Scientist: The target is an LpdD-like chaperone-like domain-containing protein from Erysipelotrichales.

Target sequence: MNDTERRCYMRKIHVKRRMQYMGDDIVILLTGGVSHIGTHVTAIPYEKDGSWHVTLQTWNMISHRDDILAIPYARELALLTHHSVVCVCGVHLDDITREEIEYISAWCEKDRKHMREEYQNERAL

Starting nanobody: QVQLQESGGGLVQPGGSLRLSCAASGTDFGLLYMGWYRQAPGKERELVASIIGDFPPKYAESVEGRFTISRDNVKNTLYLQMNSLKPEDTAMYYCRDGVTDSWGQGTQVTVSS

A model of the two together, with the target as the first chain:
Amino acid sequence: MNDTERRCYMRKIHVKRRMQYMGDDIVILLTGGVSHIGTHVTAIPYEKDGSWHVTLQTWNMISHRDDILAIPYARELALLTHHSVVCVCGVHLDDITREEIEYISAWCEKDRKHMREEYQNERAL
Amino acid sequence: QVQLQESGGGLVQPGGSLRLSCAASGTDFGLLYMGWYRQAPGKERELVASIIGDFPPKYAESVEGRFTISRDNVKNTLYLQMNSLKPEDTAMYYCRDGVTDSWGQGTQVTVSS
């Protein structure tokens, strides 16, 4: 163990986002690492006083905190589309570090920008 | 939709203490990924302290041992206890929700004689 030099070797992490329509409603699958269901988040959009809002219902499996990743996917897309969105998230790495969570969160932030752009481009066609 | 309101800033002498609060409203998922940032005049905004999930808090090296971040999920309020304040801590302090990338308006902390 090197007391004077700390090295963090981050595993290469592959996160995948898939999107499917159920009528106008949307299902998002967010997977990575040893993928199994860790959480699902349902975002139900509604209009109040001329503005759109979202009600969230979050379901976490025991010992899972995938909700940090799943909530913004469901919420943002429901606000953009005005349809219900479910995000099912299974991003799991054994002994995941704080740095790895921060890295994955940053990747997801960029991916959500692409997700919103993809939706808007499809509507423009 | 998430609204963040900072409070507790003010003028304090070196060595003094302040407790900042950030009240969150419009959130139905709690305080999952929260942080305090600061920006001094002419400088870039920098992370001061953050909480993500159940991991131990993370602090900027310049404040470690002096500042303590905490959260109250019942009140939906994030705190920053600031002890042993120095003139270098003078800045506008901002609360951020990292899940939604929401920012508060800031609260000024001024440390001077």

All structures and binding outcomes here are computed predictions, not measurements.

The first variant swaps I51H, F55Y and V99Y into the binder. On the target, Ile51 grazes Arg98, Phe55 rests against Thr97, Arg98 and Ile101, and Val99 meets Ile71 and Pro72. What happens?

Colleague: Predicted binding is weaker than for the starting design. No reliable bound arrangement emerges, so the new contacts are unknown and no single swap can be blamed.

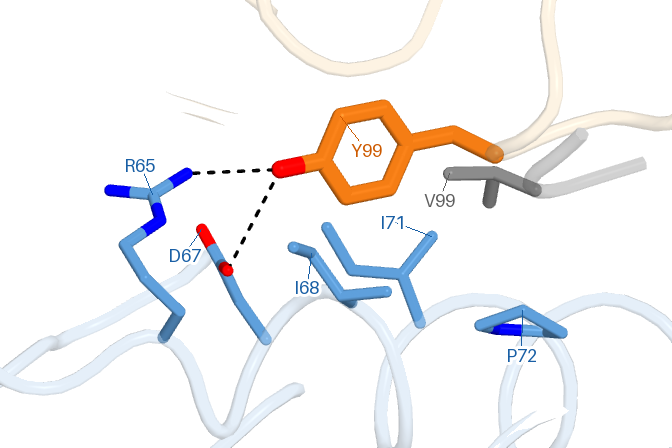
V99Y near target Ile68, Ile71 and Pro72, with the old side chain gray, the new one orange and target residues blue. Only one of the repeated predictions is pictured each time, with dashes for its possible hydrogen bonds; some don't hold up in repeat predictions, and the text doesn't count them.

Scientist: What about G26T, D28N and Y33N? Binder Gly26 brushes target Arg75, Asp28 touches target Leu56 and hydrogen-bonds to its backbone, and Tyr33 skims target Glu102 and Ser105.

Colleague: Together they weaken predicted binding. Asn28 keeps the hydrogen bond but loses the packing, while Thr26 and Asn33 make no lasting contact. Small losses may add up.

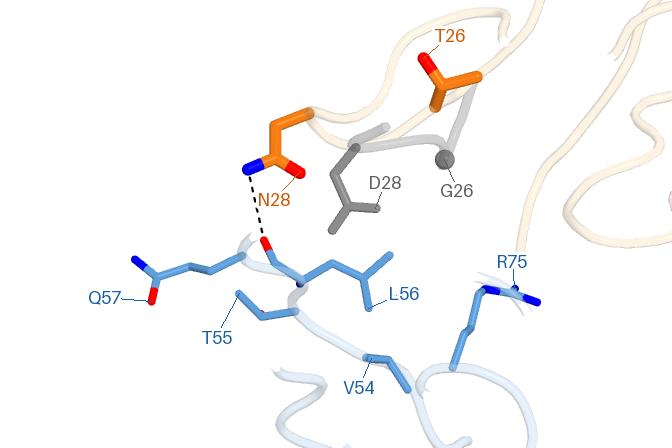
D28N and G26T, with target Leu56 and Arg75.

Scientist: And Y33R, I51L and P56E? Binder Tyr33 lies just within reach of target Glu102 and Ser105, as Ile51 does of target Arg98. Pro56 hydrogen-bonds to that arginine through its backbone.

Colleague: Predicted binding is far weaker, with no dependable placement. Losing proline's rigidity might unsettle the CDR2 loop, but the swaps cannot be separated.

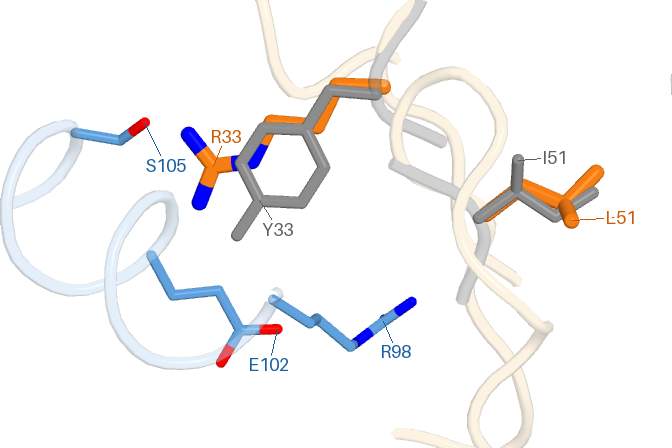
Y33R and I51L, with target Arg98, Glu102 and Ser105.

Scientist: What does G53H do alone? This CDR2 glycine only grazes target Ile68.

Colleague: It makes predicted binding stronger, giving the best design so far. Binder His53 lies against target Arg65 and Ile68 and hydrogen-bonds to Asp67. Target Arg65 also gains a salt bridge with binder Asp54 and packing from Phe55, while binder Ile52 shifts from target Ile101 to Glu102. Histidine probably fills space that glycine leaves empty, with a polar ring suited to this partly charged helix.

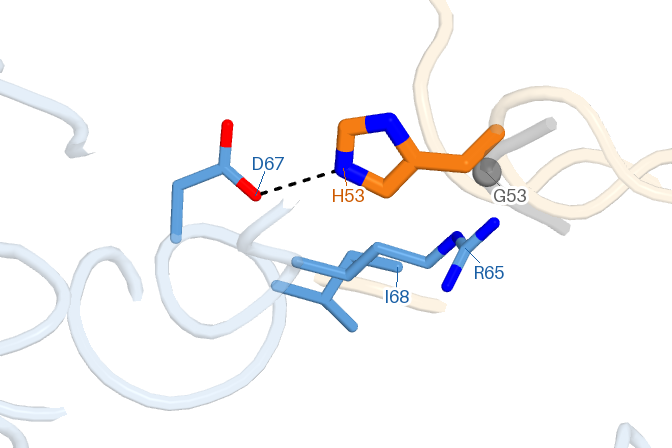
G53H beside target Arg65, Asp67 and Ile68.

Scientist: Keeping G53H, what about F29Y? Binder Phe29 sits against target Leu56 and Ile71.

Colleague: Predicted binding is about the same, so the swap is not kept. Tyr29 holds Ile71 but not Leu56, and binder Asp28 loses its hydrogen bond. Target Arg75 gains a bond to the binder's Gly26 backbone but loses contact with Thr100. These shifts may cancel out.

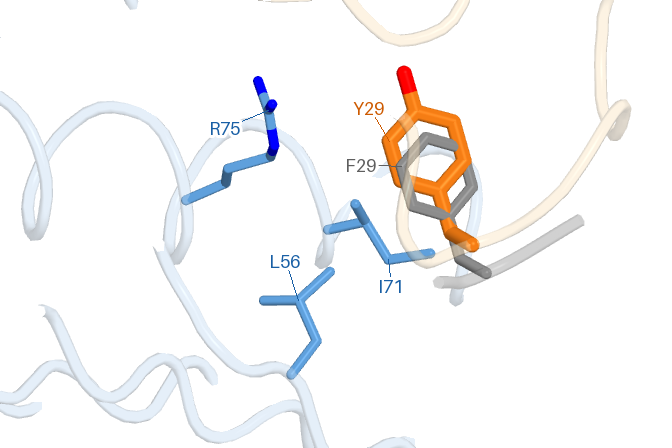
F29Y with target Leu56, Ile71 and Arg75.

Scientist: And F55Y by itself? Binder Phe55 now touches target Arg65, Thr97, Arg98 and Ile101.

Colleague: There is little change in predicted binding, and Phe55 stays. Tyrosine preserves that packing and adds a hydrogen bond to the target's Ile96 backbone. The bond may only repay the cost of taking the hydroxyl out of water.

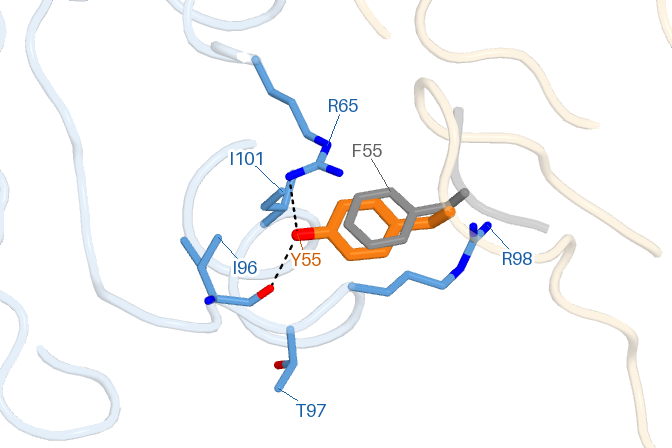
F55Y among target Arg65, Ile96, Thr97, Arg98 and Ile101.

Scientist: How do G26W, P56H and D101R fare? Binder Gly26 skims target Arg75, the Pro56 backbone bonds to target Arg98, and Asp101 touches the target's similarly charged Glu109.

Colleague: Predicted binding becomes much weaker, and the binder has no clear position. Reversing the charge near Glu109 looks sensible, but replacing glycine and proline with bulky rings could distort the loops.

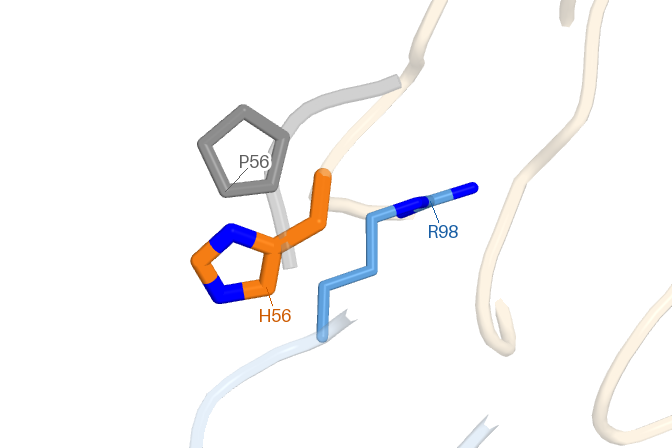
P56H overlaid on the earlier design's pose, with target Arg98.

Scientist: What about I52K? Binder Ile52 nestles against target Arg98 and Glu102.

Colleague: That swap alone leaves predicted binding far weaker, without a trustworthy complex. Although Glu102 offers an opposite charge, lysine would also sit near positive Arg98, in a spot that seems to need nonpolar packing.

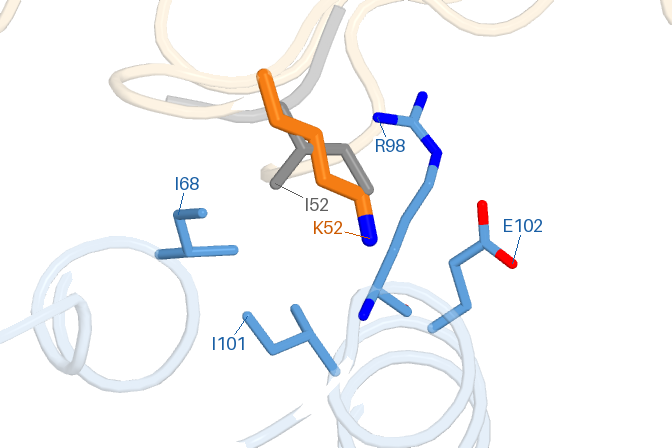
I52K overlaid on the earlier design's pose, with target Ile68, Arg98, Ile101 and Glu102.

Scientist: And L32P? Binder Leu32 makes only glancing contact with target Asp67, Ile68 and Ile71.

Colleague: Predicted binding holds roughly level, and Leu32 stays. Pro32 settles against target Ile68 while binder His53 loses its contact there, plausibly an even trade.

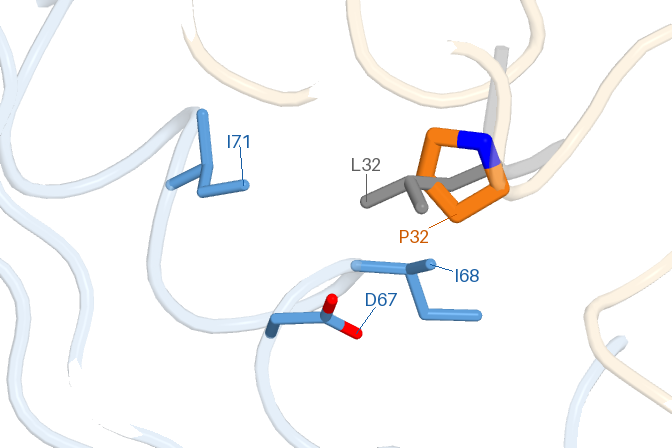
L32P with target Asp67, Ile68 and Ile71.

Scientist: Consider I52L, D54T and F55K. Binder Ile52 meets target Arg98 and Glu102, Asp54 forms a salt bridge with target Arg65, and Phe55 covers target Arg65, Thr97, Arg98 and Ile101.

Colleague: This variant has far weaker predicted binding and no settled placement. A likely reason is that it removes an acid and a ring while adding positive charge beside the target's arginines, though no swap is isolated.

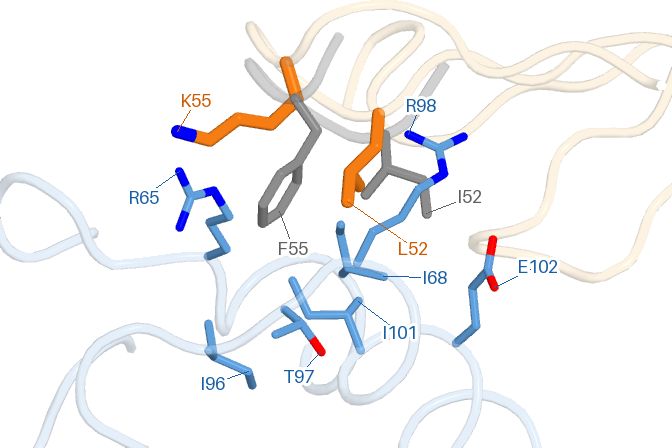
F55K and I52L overlaid on the earlier design's pose, with target Arg65, Arg98, Ile101 and Glu102.

Scientist: What about I52F, H53F and F55R? Binder Ile52 and Phe55 have those same partners, and binder His53 touches target Arg65 and Ile68 while bonding to Asp67.

Colleague: Again predicted binding is far weaker, and the new contacts are uncertain. Phenylalanine cannot supply histidine's hydrogen bond and might crowd position 52, while Arg55 would face the target's own arginines. Any of these could contribute.

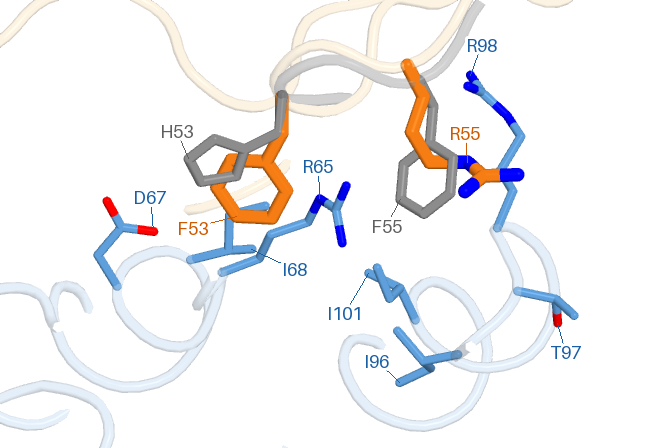
F55R and H53F overlaid on the earlier design's pose, with target Arg65, Asp67, Ile68 and Arg98.

Scientist: In CDR3, binder Thr100 leans on target Arg75. What does T100E do?

Colleague: It weakens predicted binding. Glu100 keeps the packing and gains a salt bridge and a backbone hydrogen bond with Arg75. However, binder Asp28 loses its bond to target Leu56, and binder His53 leaves target Ile68. The new charge pair may come at the expense of fit elsewhere.

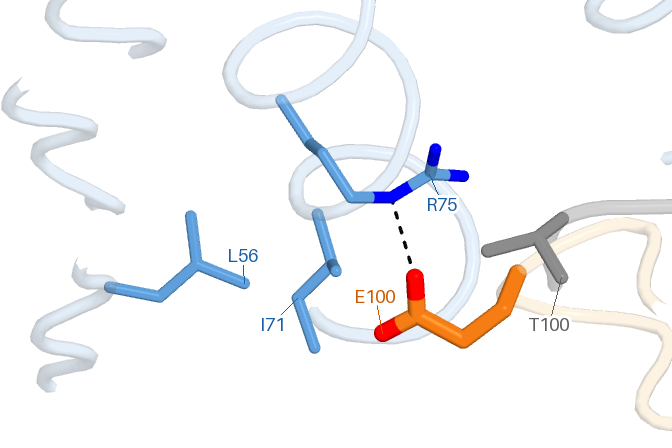
T100E with target Leu56, Ile71 and Arg75.

Scientist: And F29Y, Y33I and R96Q? Binder Phe29 touches target Leu56 and Ile71, Tyr33 now rests on target Ile68, and Arg96 brushes target Glu109.

Colleague: Predicted binding comes out weaker. Tyr29 and Ile33 retain those partners, but Gln96 makes no stable contact, and binder Val99 loses target Ile68 and Ile71. Since F29Y alone is neutral, the other swaps are likelier causes, perhaps through that lost nonpolar packing.

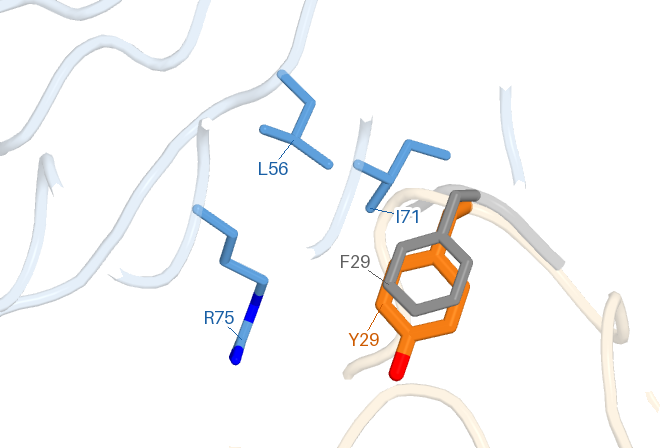
F29Y beside target Leu56, Ile71 and Arg75.

Scientist: What about G26Q, where the binder's glycine just reaches target Arg75?

Colleague: Predicted binding is essentially unchanged, so Gly26 stays. Glutamine also only grazes Arg75, suggesting that this position is peripheral.

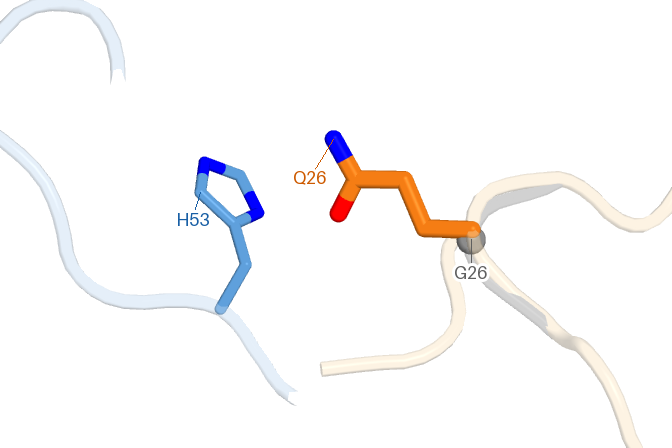
G26Q with the target's His53.

Scientist: And D28N alone? Binder Asp28 lies against target Leu56 and bonds to its backbone.

Colleague: It makes little difference to predicted binding and is not carried forward. Asn28 loses the packing, and binder Tyr33 leaves target Ile68, but the hydrogen bond survives. That bond apparently needs no negative charge.

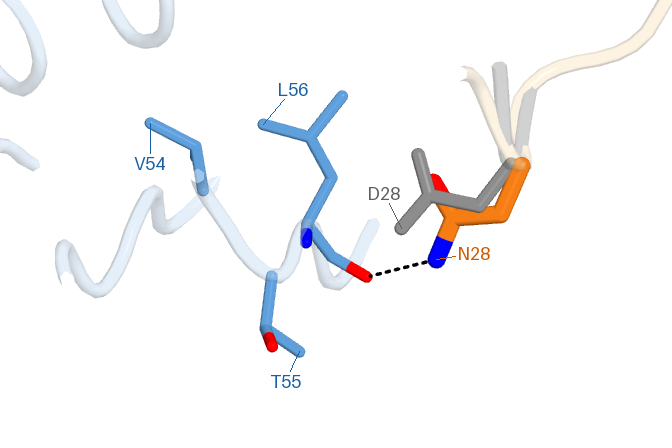
D28N with target Val54, Thr55 and Leu56.

Scientist: How about D28G, F55L and P56S? Binder Asp28 bonds to target Leu56, Phe55 spans target Arg65, Thr97, Arg98 and Ile101, and the Pro56 backbone bonds to Arg98.

Colleague: The result is weaker predicted binding. Ser56 keeps the backbone bond, but Gly28 loses contact and Leu55 reaches only the arginines. Binder Ile52 picks up target Ile101, while binder Ser50 loses its backbone bond to Arg98 and Thr100 leaves target Arg75. The smaller side chains probably cover the target less well.

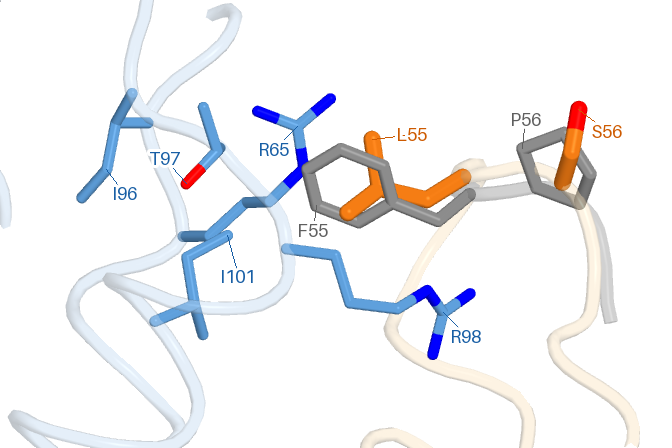
F55L and P56S, with target Arg65, Thr97, Arg98 and Ile101.

Scientist: What about I52L, F55Y and T100I? Binder Ile52 touches target Arg98 and Glu102, Phe55 covers that same patch around Ile101, and Thr100 meets target Arg75.

Colleague: Predicted binding is stronger, and all three join G53H in the best design so far. Leu52 adds target Ile68 and Ile101 to its partners, Tyr55 adds the bond to the target's Ile96 backbone, and Ile100 stays against Arg75. Binder Tyr33 gains a hydrogen bond to target Glu102, though it and binder His53 leave Ile68. F55Y is neutral alone, so leucine's wider nonpolar contact is a plausible contributor, but its share is unknown.

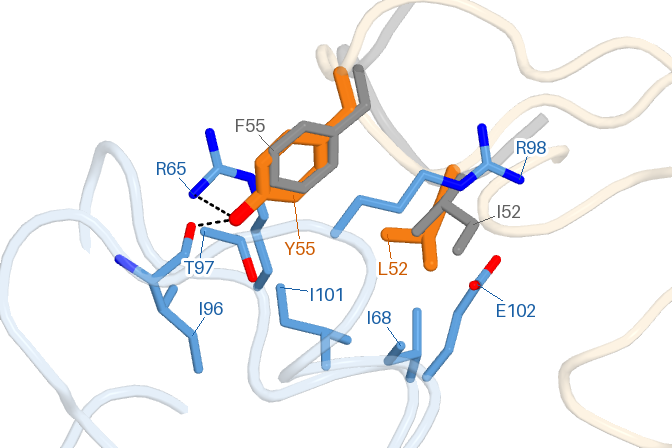
F55Y and I52L, with target Ile68, Ile96, Arg98, Ile101 and Glu102.

Scientist: On that design, what do F29Y, Y33W and I51F do? Binder Phe29 touches target Leu56 and Ile71, Tyr33 bonds to target Glu102, and Ile51 skims target Arg98.

Colleague: They give stronger predicted binding, making this the best design so far. Trp33 trades the hydrogen bond for packing across target Ile68, Glu102 and Ser105. Tyr29 keeps the same partners, and Phe51 still hardly reaches Arg98. Tryptophan's broad ring may explain the gain, although no variant tests it alone.

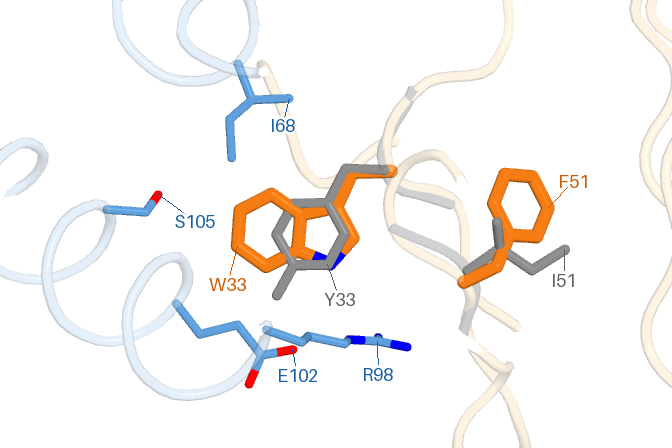
Y33W and I51F, with target Ile68, Arg98, Glu102 and Ser105.

Scientist: And Y29G, L32I and Y55H? Binder Tyr29 meets target Leu56 and Ile71, and Leu32 meets target Asp67 and Ile68. Tyr55 covers target Arg65, Thr97, Arg98 and Ile101, hydrogen-bonding to Arg65 and the Ile96 backbone.

Colleague: Predicted binding is much weaker. Ile32 keeps its partners, but Gly29 loses contact, and binder Asp28 loses its bond to Leu56. His55 still bonds to Arg65 but gives up packing against it, along with the Ile96 bond. Removing one ring and shrinking another probably loosens both CDR1 and CDR2.

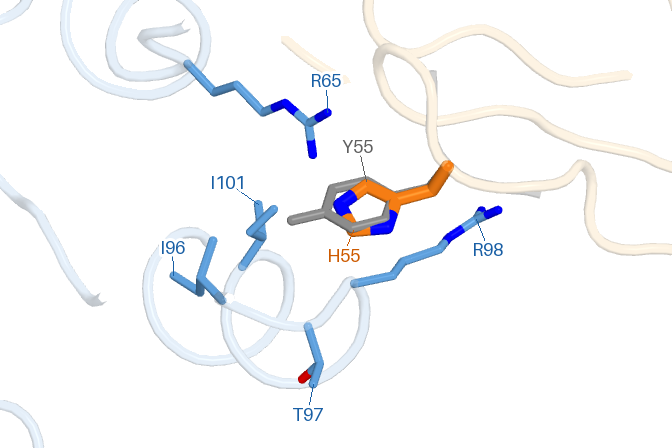
Y55H among target Arg65, Ile96, Thr97, Arg98 and Ile101.

Scientist: Which design is best overall?

Colleague: The one carrying F29Y, Y33W, I51F, I52L, G53H, F55Y and T100I. Its predicted binding is far stronger than at the start, and its interface is modelled with confidence.

Final sequence: QVQLQESGGGLVQPGGSLRLSCAASGTDYGLLWMGWYRQAPGKERELVASFLHDYPPKYAESVEGRFTISRDNVKNTLYLQMNSLKPEDTAMYYCRDGVIDSWGQGTQVTVSS

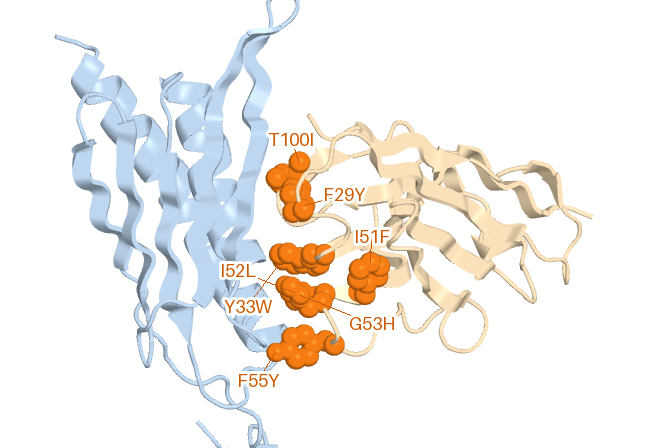
The whole final complex, with the target pale blue, the binder pale orange and side chains that differ from the start as orange spheres.

Scientist: So what does this target want from a binder?

Colleague: The predictions favor a CDR2 that fits the target helices bearing Arg65, Ile68, Arg98 and Ile101. That means a branched nonpolar residue at binder position 52, histidine at 53 to bond with target Asp67, and phenylalanine or tyrosine at 55. Only G53H shows a gain on its own. Binder Ser50 and the Pro56 backbone hold target Arg98, while binder Lys58 pairs with target Glu102.

In the binder's other loops, they favor a hydrogen-bonding side chain at 28 for target Leu56, aromatic rings at 29 and 33, and nonpolar residues at 99 and 100 along target Ile68, Ile71 and Arg75.

They disfavor lysine at 52 and glutamate at 100, despite the latter's salt bridge. Less certainly, because those swaps come in groups, they argue against positive charge at 55, smaller side chains at 29, 33 or 55, and replacing Pro56.